Interviewer: The target is a nuclear transport factor 2 family protein from Planococcus.

Target sequence: MANVNSEKFFKEMNVAFVIGDLDFIEKHIADDVVWKMEGEETIEGKQQFLDYVGSMDSDHDVKVTIDHVRSDGLHATVTGKMTIDDKKGLVKSYSYQDIYEMDREEAGKIVSLTSTTQEES

Starting nanobody, numbered sequentially along the chain: ELQLVESGGGLVQAGGSLTVSCAASGRTLSIFFMAWSRQAPGKERELVAGILSSGNTYYADTVKGRFTISRDNAKNTLYLQMNSLKPEDTAMYYCAADDAGTVSGKSDFDYWGQGTQVTVSG

Folding the sequences together gives this model.
Amino acid sequence: MANVNSEKFFKEMNVAFVIGDLDFIEKHIADDVVWKMEGEETIEGKQQFLDYVGSMDSDHDVKVTIDHVRSDGLHATVTGKMTIDDKKGLVKSYSYQDIYEMDREEAGKIVSLTSTTQEES
Amino acid sequence: ELQLVESGGGLVQAGGSLTVSCAASGRTLSIFFMAWSRQAPGKERELVAGILSSGNTYYADTVKGRFTISRDNAKNTLYLQMNSLKPEDTAMYYCAADDAGTVSGKSDFDYWGQGTQVTVSG
Repeated sequence: MANVNSEKFFKEMNVAFVIGDLDFIEKHIADDVVWKMEGEETIEGKQQFLDYVGSMDSDHDVKVTIDHVRSDGLHATVTGKMTIDDKKGLVKSYSYQDIYEMDREEAGKIVSLTSTTQEES
Repeated sequence: ELQLVESGGGLVQAGGSLTVSCAASGRTLSIFFMAWSRQAPGKERELVAGILSSGNTYYADTVKGRFTISRDNAKNTLYLQMNSLKPEDTAMYYCAADDAGTVSGKSDFDYWGQGTQVTVSG
């Protein structure tokens, strides 16, 4: 039975990033996954991907909204807003866009994630 | 609008079991992520367990294998079954939720209950 990588899946992946659910993330990224973040070095490989997610967690509170999710199974776009609180009195807000590529239309793994953020003034 | 009310806390011996419940009322159709957080005296809140509308679950490492989160959609009730309880599980346990458009970290959920106390004596 074919499973299309649905909008629901990409919302769940977004939750996993926010709460640091590394087990969920590990299951759904390819060994050779690439994460390109505008203005930052590209992260290559599953372990480096997981290490980066783990490093985002401890010193900041993050709240994310999901404004739009669109998926055709192989490609998905998620857009929304995020607020990052450094717990020292600085709160910054951003708009974001994540573009996902999957290795197959059903029960796929993420092979590429491209993230763009723009600070909101 | 959305109200979350916890119950089922109490005093329990180390090694024992306890189930806490959270009844949700009001607007529940768009709840995407529900969770249990706990706070021990003098400590920050800790996300203990979460459940997505899909049924997928998350557990903190400190409770994996001992705690089970579940939801009963017919009763609009979230549960946390706690087995093999330890004194360090002593805390106020809070039910929390985000609606479908928001995902929060450990302490910033959109909706919170008032909590139920769990005390584990050694």

All structures and binding effects here are computed, and none has been tested experimentally.

The binder's CDR3 residue V103 rests against target V15 and V18 and shares a backbone hydrogen bond with V64. How would the binder fare with V103->F?

Designer: Likely worse than the starting design, which remains the working design. No reliable bound arrangement emerges. The ring may fit poorly where valine sits, though that need not apply to every large residue.

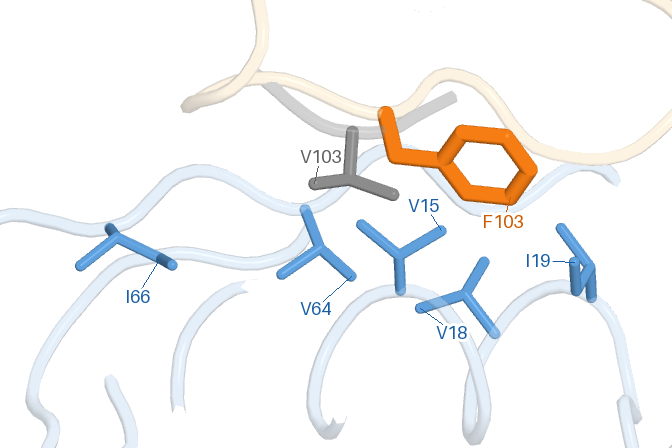
V103->F near target V15, V18 and V64, with the old side chain gray, the new one orange and target residues blue. Dashes in these pictures mark polar contacts in a single prediction; the text goes by what most predictions agree on, which may be fewer bonds.

Interviewer: F33, in CDR1, lies against target V15 and I19. Does F33->L make the association less stable?

Designer: Yes, it is predicted to be less stable, and the binder's placement becomes uncertain. Leucine is still hydrophobic, but may cover this patch less well than a flat ring.

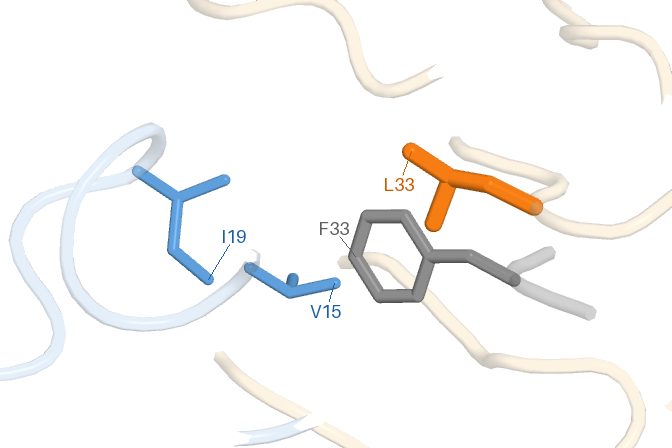
F33->L near target V15 and I19.

Interviewer: CDR1's F32 touches target K11 and V15, while CDR3's D110 forms a salt bridge with target K63. Does F32->W/D110->R enhance affinity?

Designer: No, predicted affinity is diminished, with no dependable complex. Arginine could repel K63 and tryptophan could crowd the helix, but their effects cannot be separated.

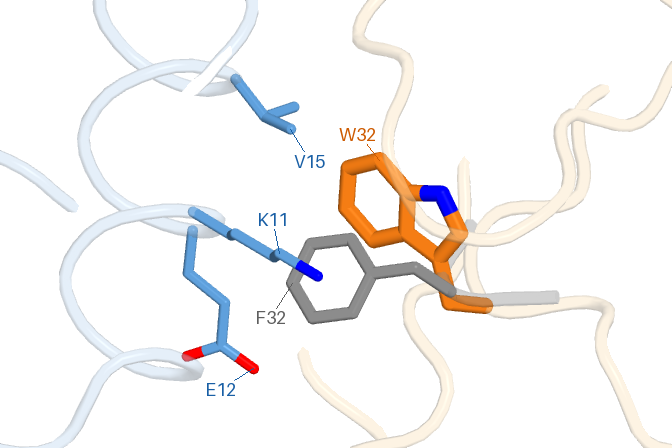
F32->W near target K11, E12 and V15.

Interviewer: CDR2's L52 contacts target E12 and V15, and CDR3's G105 pairs backbones with target V62. With L52->D/G105->Q, does the binder become less sticky?

Designer: Yes, it is expected to be less sticky, and its position is unresolved. Aspartate may be repelled by E12, and glutamine may not suit the backbone shape that glycine allows.

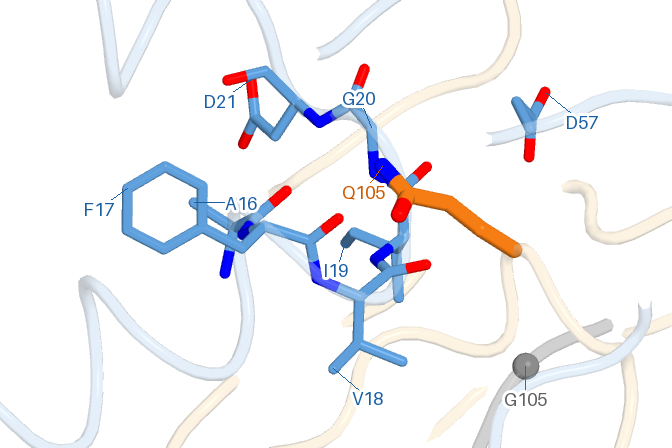
G105->Q, with the variant laid onto the earlier design's pose, near target V18, I19 and D57.

Interviewer: What does V103->N/G105->V do to binding? Both original residues hydrogen-bond to the backbone of the target strand, at V64 and V62.

Designer: Binding is predicted to fall, without a convincing bound structure. Asparagine would put a polar group against target V15 and V18, while branched valine might distort the strand pairing. Either could be responsible.

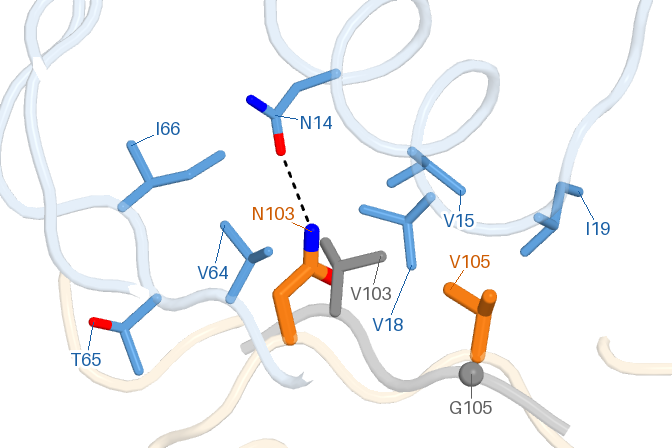
V103->N/G105->V near target V15, V18 and V64.

Interviewer: F33 covers target V15 and I19, and CDR3's S107 hydrogen-bonds to target D61. How would F33->Y/S107->P fare?

Designer: Likely worse than the working design, with no trustworthy contacts to inspect. Burying a hydroxyl on that nonpolar patch may be costly, and proline removes serine's hydroxyl while constraining the loop.

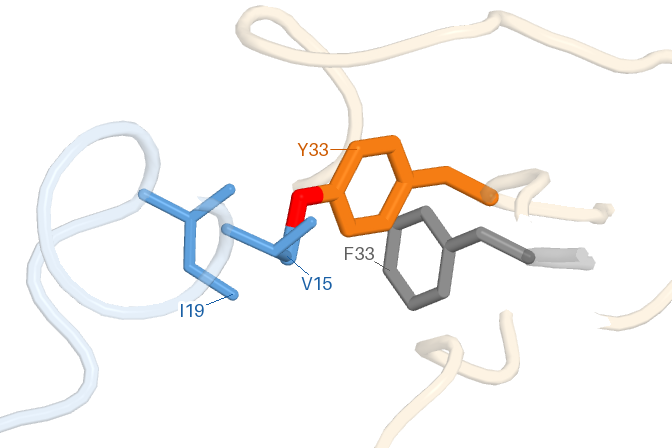
F33->Y near target V15 and I19.

Interviewer: In CDR2, S54 and N56 both hydrogen-bond to target E12, and S54 also touches K8. Does S54->K/N56->V destabilize the association?

Designer: Yes, the modelled association is less stable and its geometry unclear. Both side chains that bond to E12 are replaced, and the new lysine, although it could attract E12, might be repelled by K8.

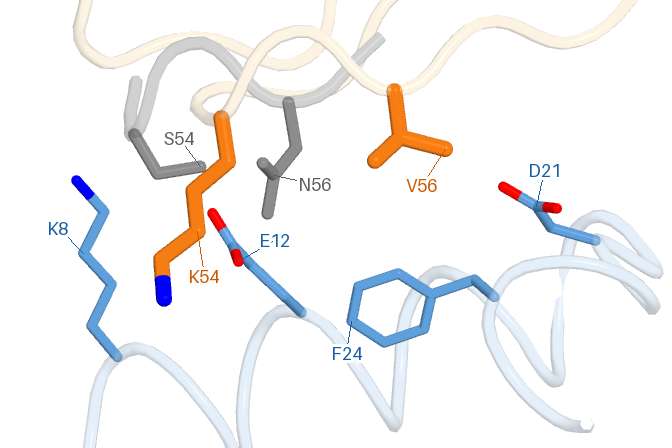
S54->K/N56->V near target K8, E12, D21 and F24.

Interviewer: N56->S/V103->Y changes that same partner of target E12, plus the valine on V15 and V18. Is affinity enhanced?

Designer: No, predicted affinity is comparable, so the working design stays. S56 touches target F24, and Y103 lies on V18 and I19, keeping the V64 backbone bond. Elsewhere, contacts with target K11, D57 and D61 disappear, so gains may balance losses. Since tyrosine is accommodated here, size alone cannot explain the V103->F result.

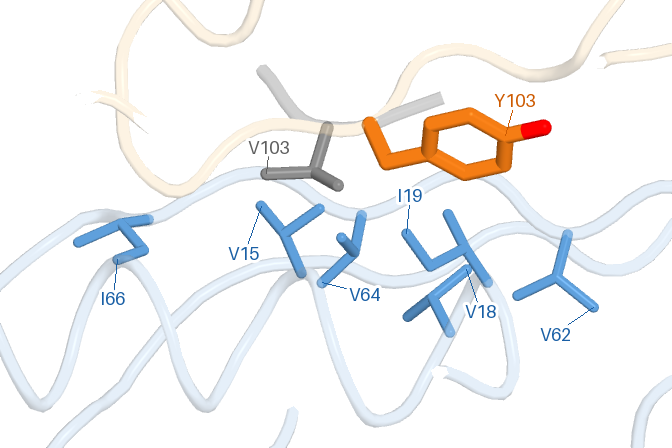
V103->Y near target V18, I19 and V64.

Interviewer: L52 sits on target E12 and V15, while CDR3's S104 only grazes V18, I19, V62 and K63. Does L52->F/S104->Y make the binder less sticky?

Designer: No, it is predicted to be stickier, and both mutations enter the working design. F52 keeps leucine's partners, and Y104 leans on target K63. Binder S54 gains a backbone hydrogen bond to E12 and N56 reaches F24, although binder D108 and D110 lose their links to K63. Broader aromatic packing may outweigh those losses.

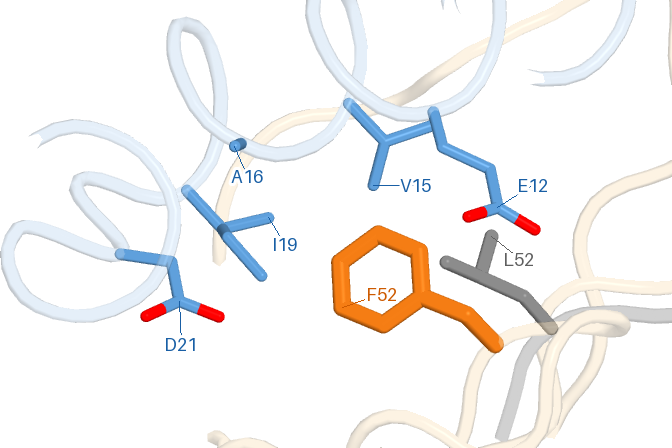
L52->F near target E12, V15 and A16.

Interviewer: With F52 now on target E12 and V15, and Y104 on K63, what is the consequence of F52->I/Y104->W?

Designer: Greatly reduced binding is predicted, with no well-defined complex. Isoleucine may fit the helix less well than a ring, and tryptophan may be awkward beside the strand. The pair leaves open which matters more.

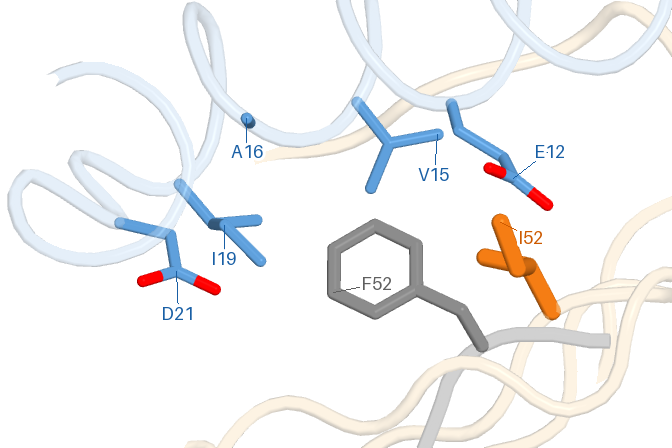
F52->I near target E12, V15 and A16.

Interviewer: F52 packs against the target helix, and S54 hydrogen-bonds to its E12. How would the binder do with F52->P/S54->R?

Designer: Likely far worse than the working design, and it cannot be placed reliably. Proline removes the aromatic surface and may bend CDR2, while arginine could disturb the E12 bonds and repel target K8.

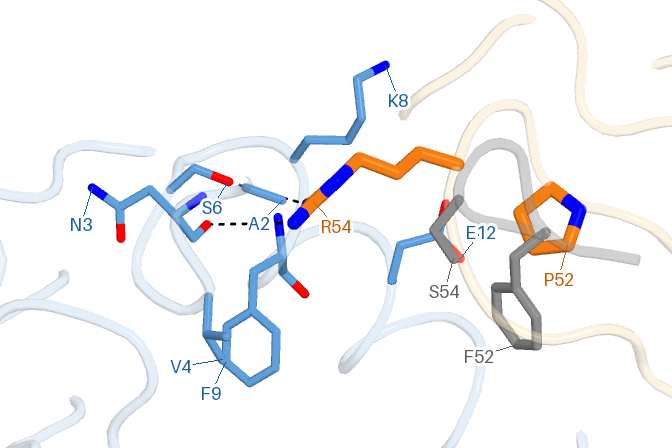
F52->P/S54->R near target K8, F9 and E12.

Interviewer: Does F33->M, replacing the ring on target V15 and I19, make the association less stable?

Designer: Yes, far less stable in the prediction, with no settled binding mode. Leucine and methionine both fall short here, suggesting that phenylalanine's shape matters beyond its hydrophobicity.

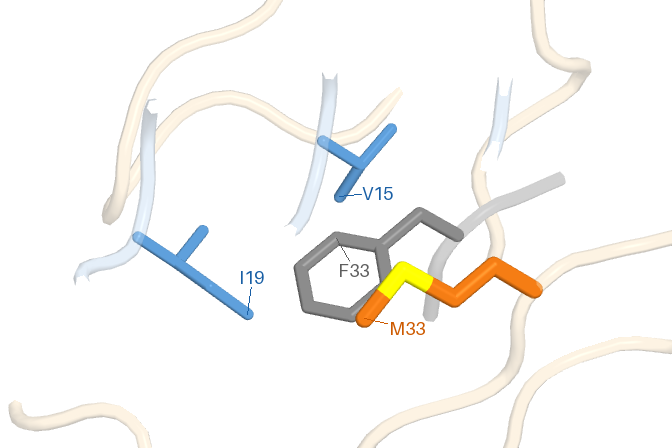
F33->M near target V15 and I19.

Interviewer: F52->L restores the original residue against target E12 and V15. Does that enhance affinity?

Designer: No, computed affinity is sharply diminished, and the interface becomes uncertain. Because Y104 remains, this isolates the value of F52 in the working design, perhaps from fuller coverage of the helix. Whether Y104 helps alongside it is unresolved.

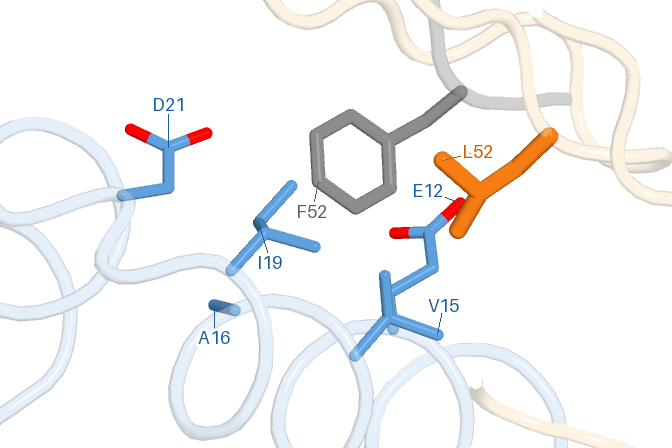
F52->L near target E12, V15 and A16.

Interviewer: In CDR3, A100 just brushes target K11 and I66, and S107 hydrogen-bonds to D61. With A100->D/S107->L, is the binder less sticky?

Designer: No, it is expected to be stickier, and both mutations are kept. D100 only skims K11, and L107 has no consistent target partner. Binder F32 gains contact with K11 and E12, and N56 bonds to E12, but the G105 backbone bond to target V62 is among several losses. Attraction between D100 and K11 might help, though the contacts do not clearly explain the gain.

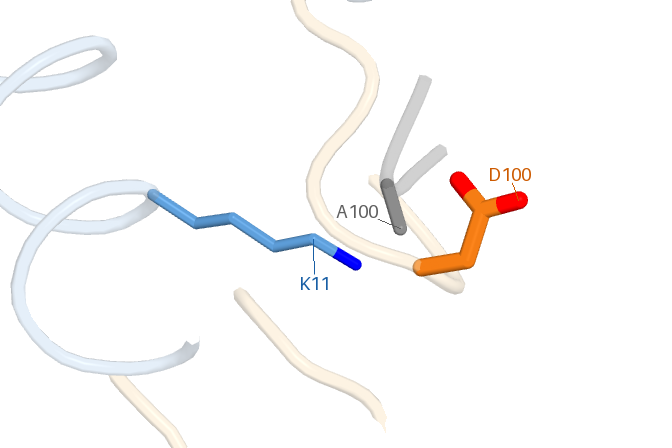
A100->D near target K11.

Interviewer: CDR3's T102 makes only glancing contact with target T65 and I66. What does T102->G mean for binding?

Designer: Predicted binding is reduced. G102 scarcely reaches V64 and T65. Binder F33 gains target I19, but F32 loses K11 and E12, and N56 loses its E12 bond. Glycine may loosen the loop, so even a lightly contacting residue could matter.

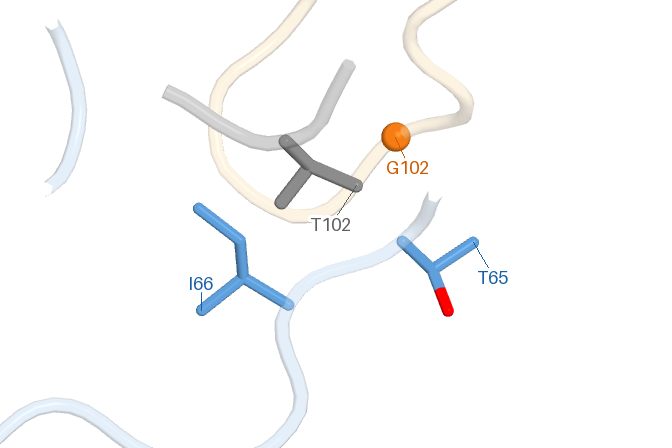
T102->G near target T65 and I66.

Interviewer: CDR2's S53 hydrogen-bonds to target K8. How would S53->R compare with the working design?

Designer: Likely worse. R53 loses that bond and makes only marginal contact with K8 and E12, while neighboring contacts rearrange. A long cation probably suits this spot beside a lysine less well than a small hydroxyl.

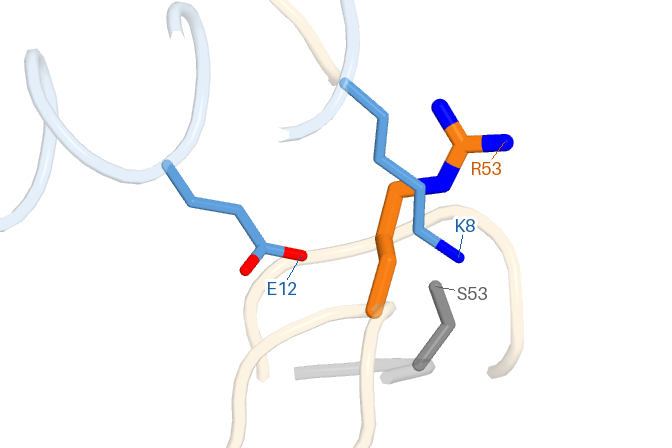
S53->R near target K8 and E12.

Interviewer: F32 rests on target K11 and E12, and F52 on E12 and V15. Does F32->R/F52->Y destabilize the association?

Designer: No, modelled stability is about the same, so the working design is unchanged. R32 contacts K11 and V15. Y52 keeps the old contacts, extends to target D21 and F24, and hydrogen-bonds to D21. Binder S53 gains a bond to E12 as N56 loses one. The mutations could each be neutral, or could cancel.

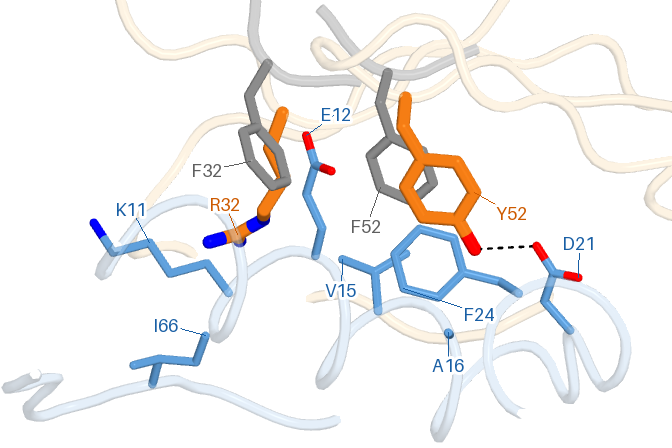
F32->R/F52->Y near target K11, E12, V15, D21 and F24.

Interviewer: Does F52->Y alone, at that site on target E12 and V15, enhance affinity?

Designer: Yes, predicted affinity is enhanced, and this becomes the working design. Y52 lies against E12, A16, D21 and F24 and hydrogen-bonds to D21, apparently combining ring packing with a polar anchor. Binder S53 switches from K8 to E12, I31 gains a backbone bond to K8, and F32 leaves K11 and E12. The comparison suggests that R32 offsets tyrosine's benefit in the previous variant, perhaps through repulsion from K11.

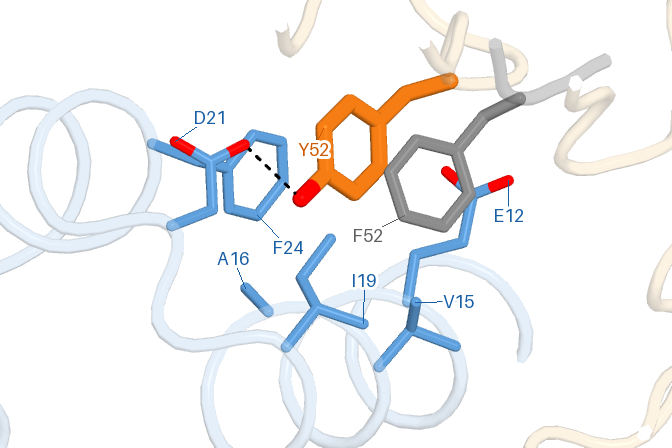
F52->Y near target E12, A16, D21 and F24.

Interviewer: Which design comes out best overall?

Designer: The one carrying L52->Y/A100->D/S104->Y/S107->L. It is predicted to bind far better than the start, with a confidently modelled interface.

Final sequence: ELQLVESGGGLVQAGGSLTVSCAASGRTLSIFFMAWSRQAPGKERELVAGIYSSGNTYYADTVKGRFTISRDNAKNTLYLQMNSLKPEDTAMYYCAADDDGTVYGKLDFDYWGQGTQVTVSG

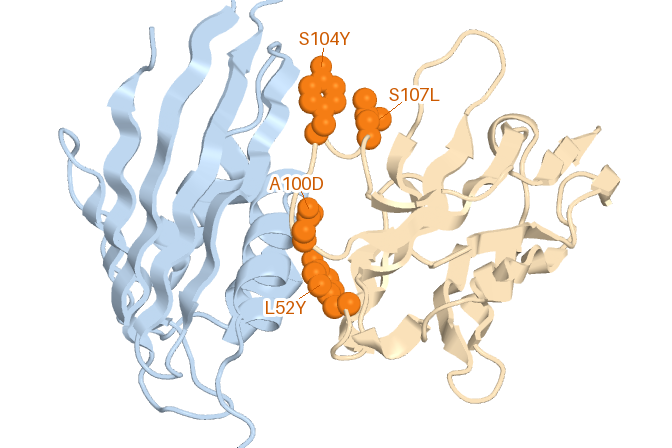
The whole final complex, with the target pale blue, the binder pale orange and side chains that differ from the start as orange spheres.

Interviewer: What does this target want from a binder?

Designer: The predictions favor nonpolar cover over the target's helical V15, V18 and I19, supplied by binder F33 and V103 with help from L47 and Y58. Phenylalanine is preferred at 33. Position 52 favors an aromatic ring, especially tyrosine, which also bonds to target D21.

Around that patch, they favor complementary polar groups: binder S53 bonds to target E12, N56 to K27, and D99 forms a salt bridge with K8. Along the target strand, binder V103 and G105 pair backbones with V64 and V62 in the final complex, T102 rests on T65, and Y104 covers V62 and K63. D100 and L107 are supported only as a pair.

The predictions argue against leucine or methionine at 33, a return to leucine at 52, arginine at 53, glycine at 102 and phenylalanine at 103. Arginine at 32 also looks unhelpful beside Y52. Replacing S54 or G105 deserves caution, though that evidence comes only from paired mutations.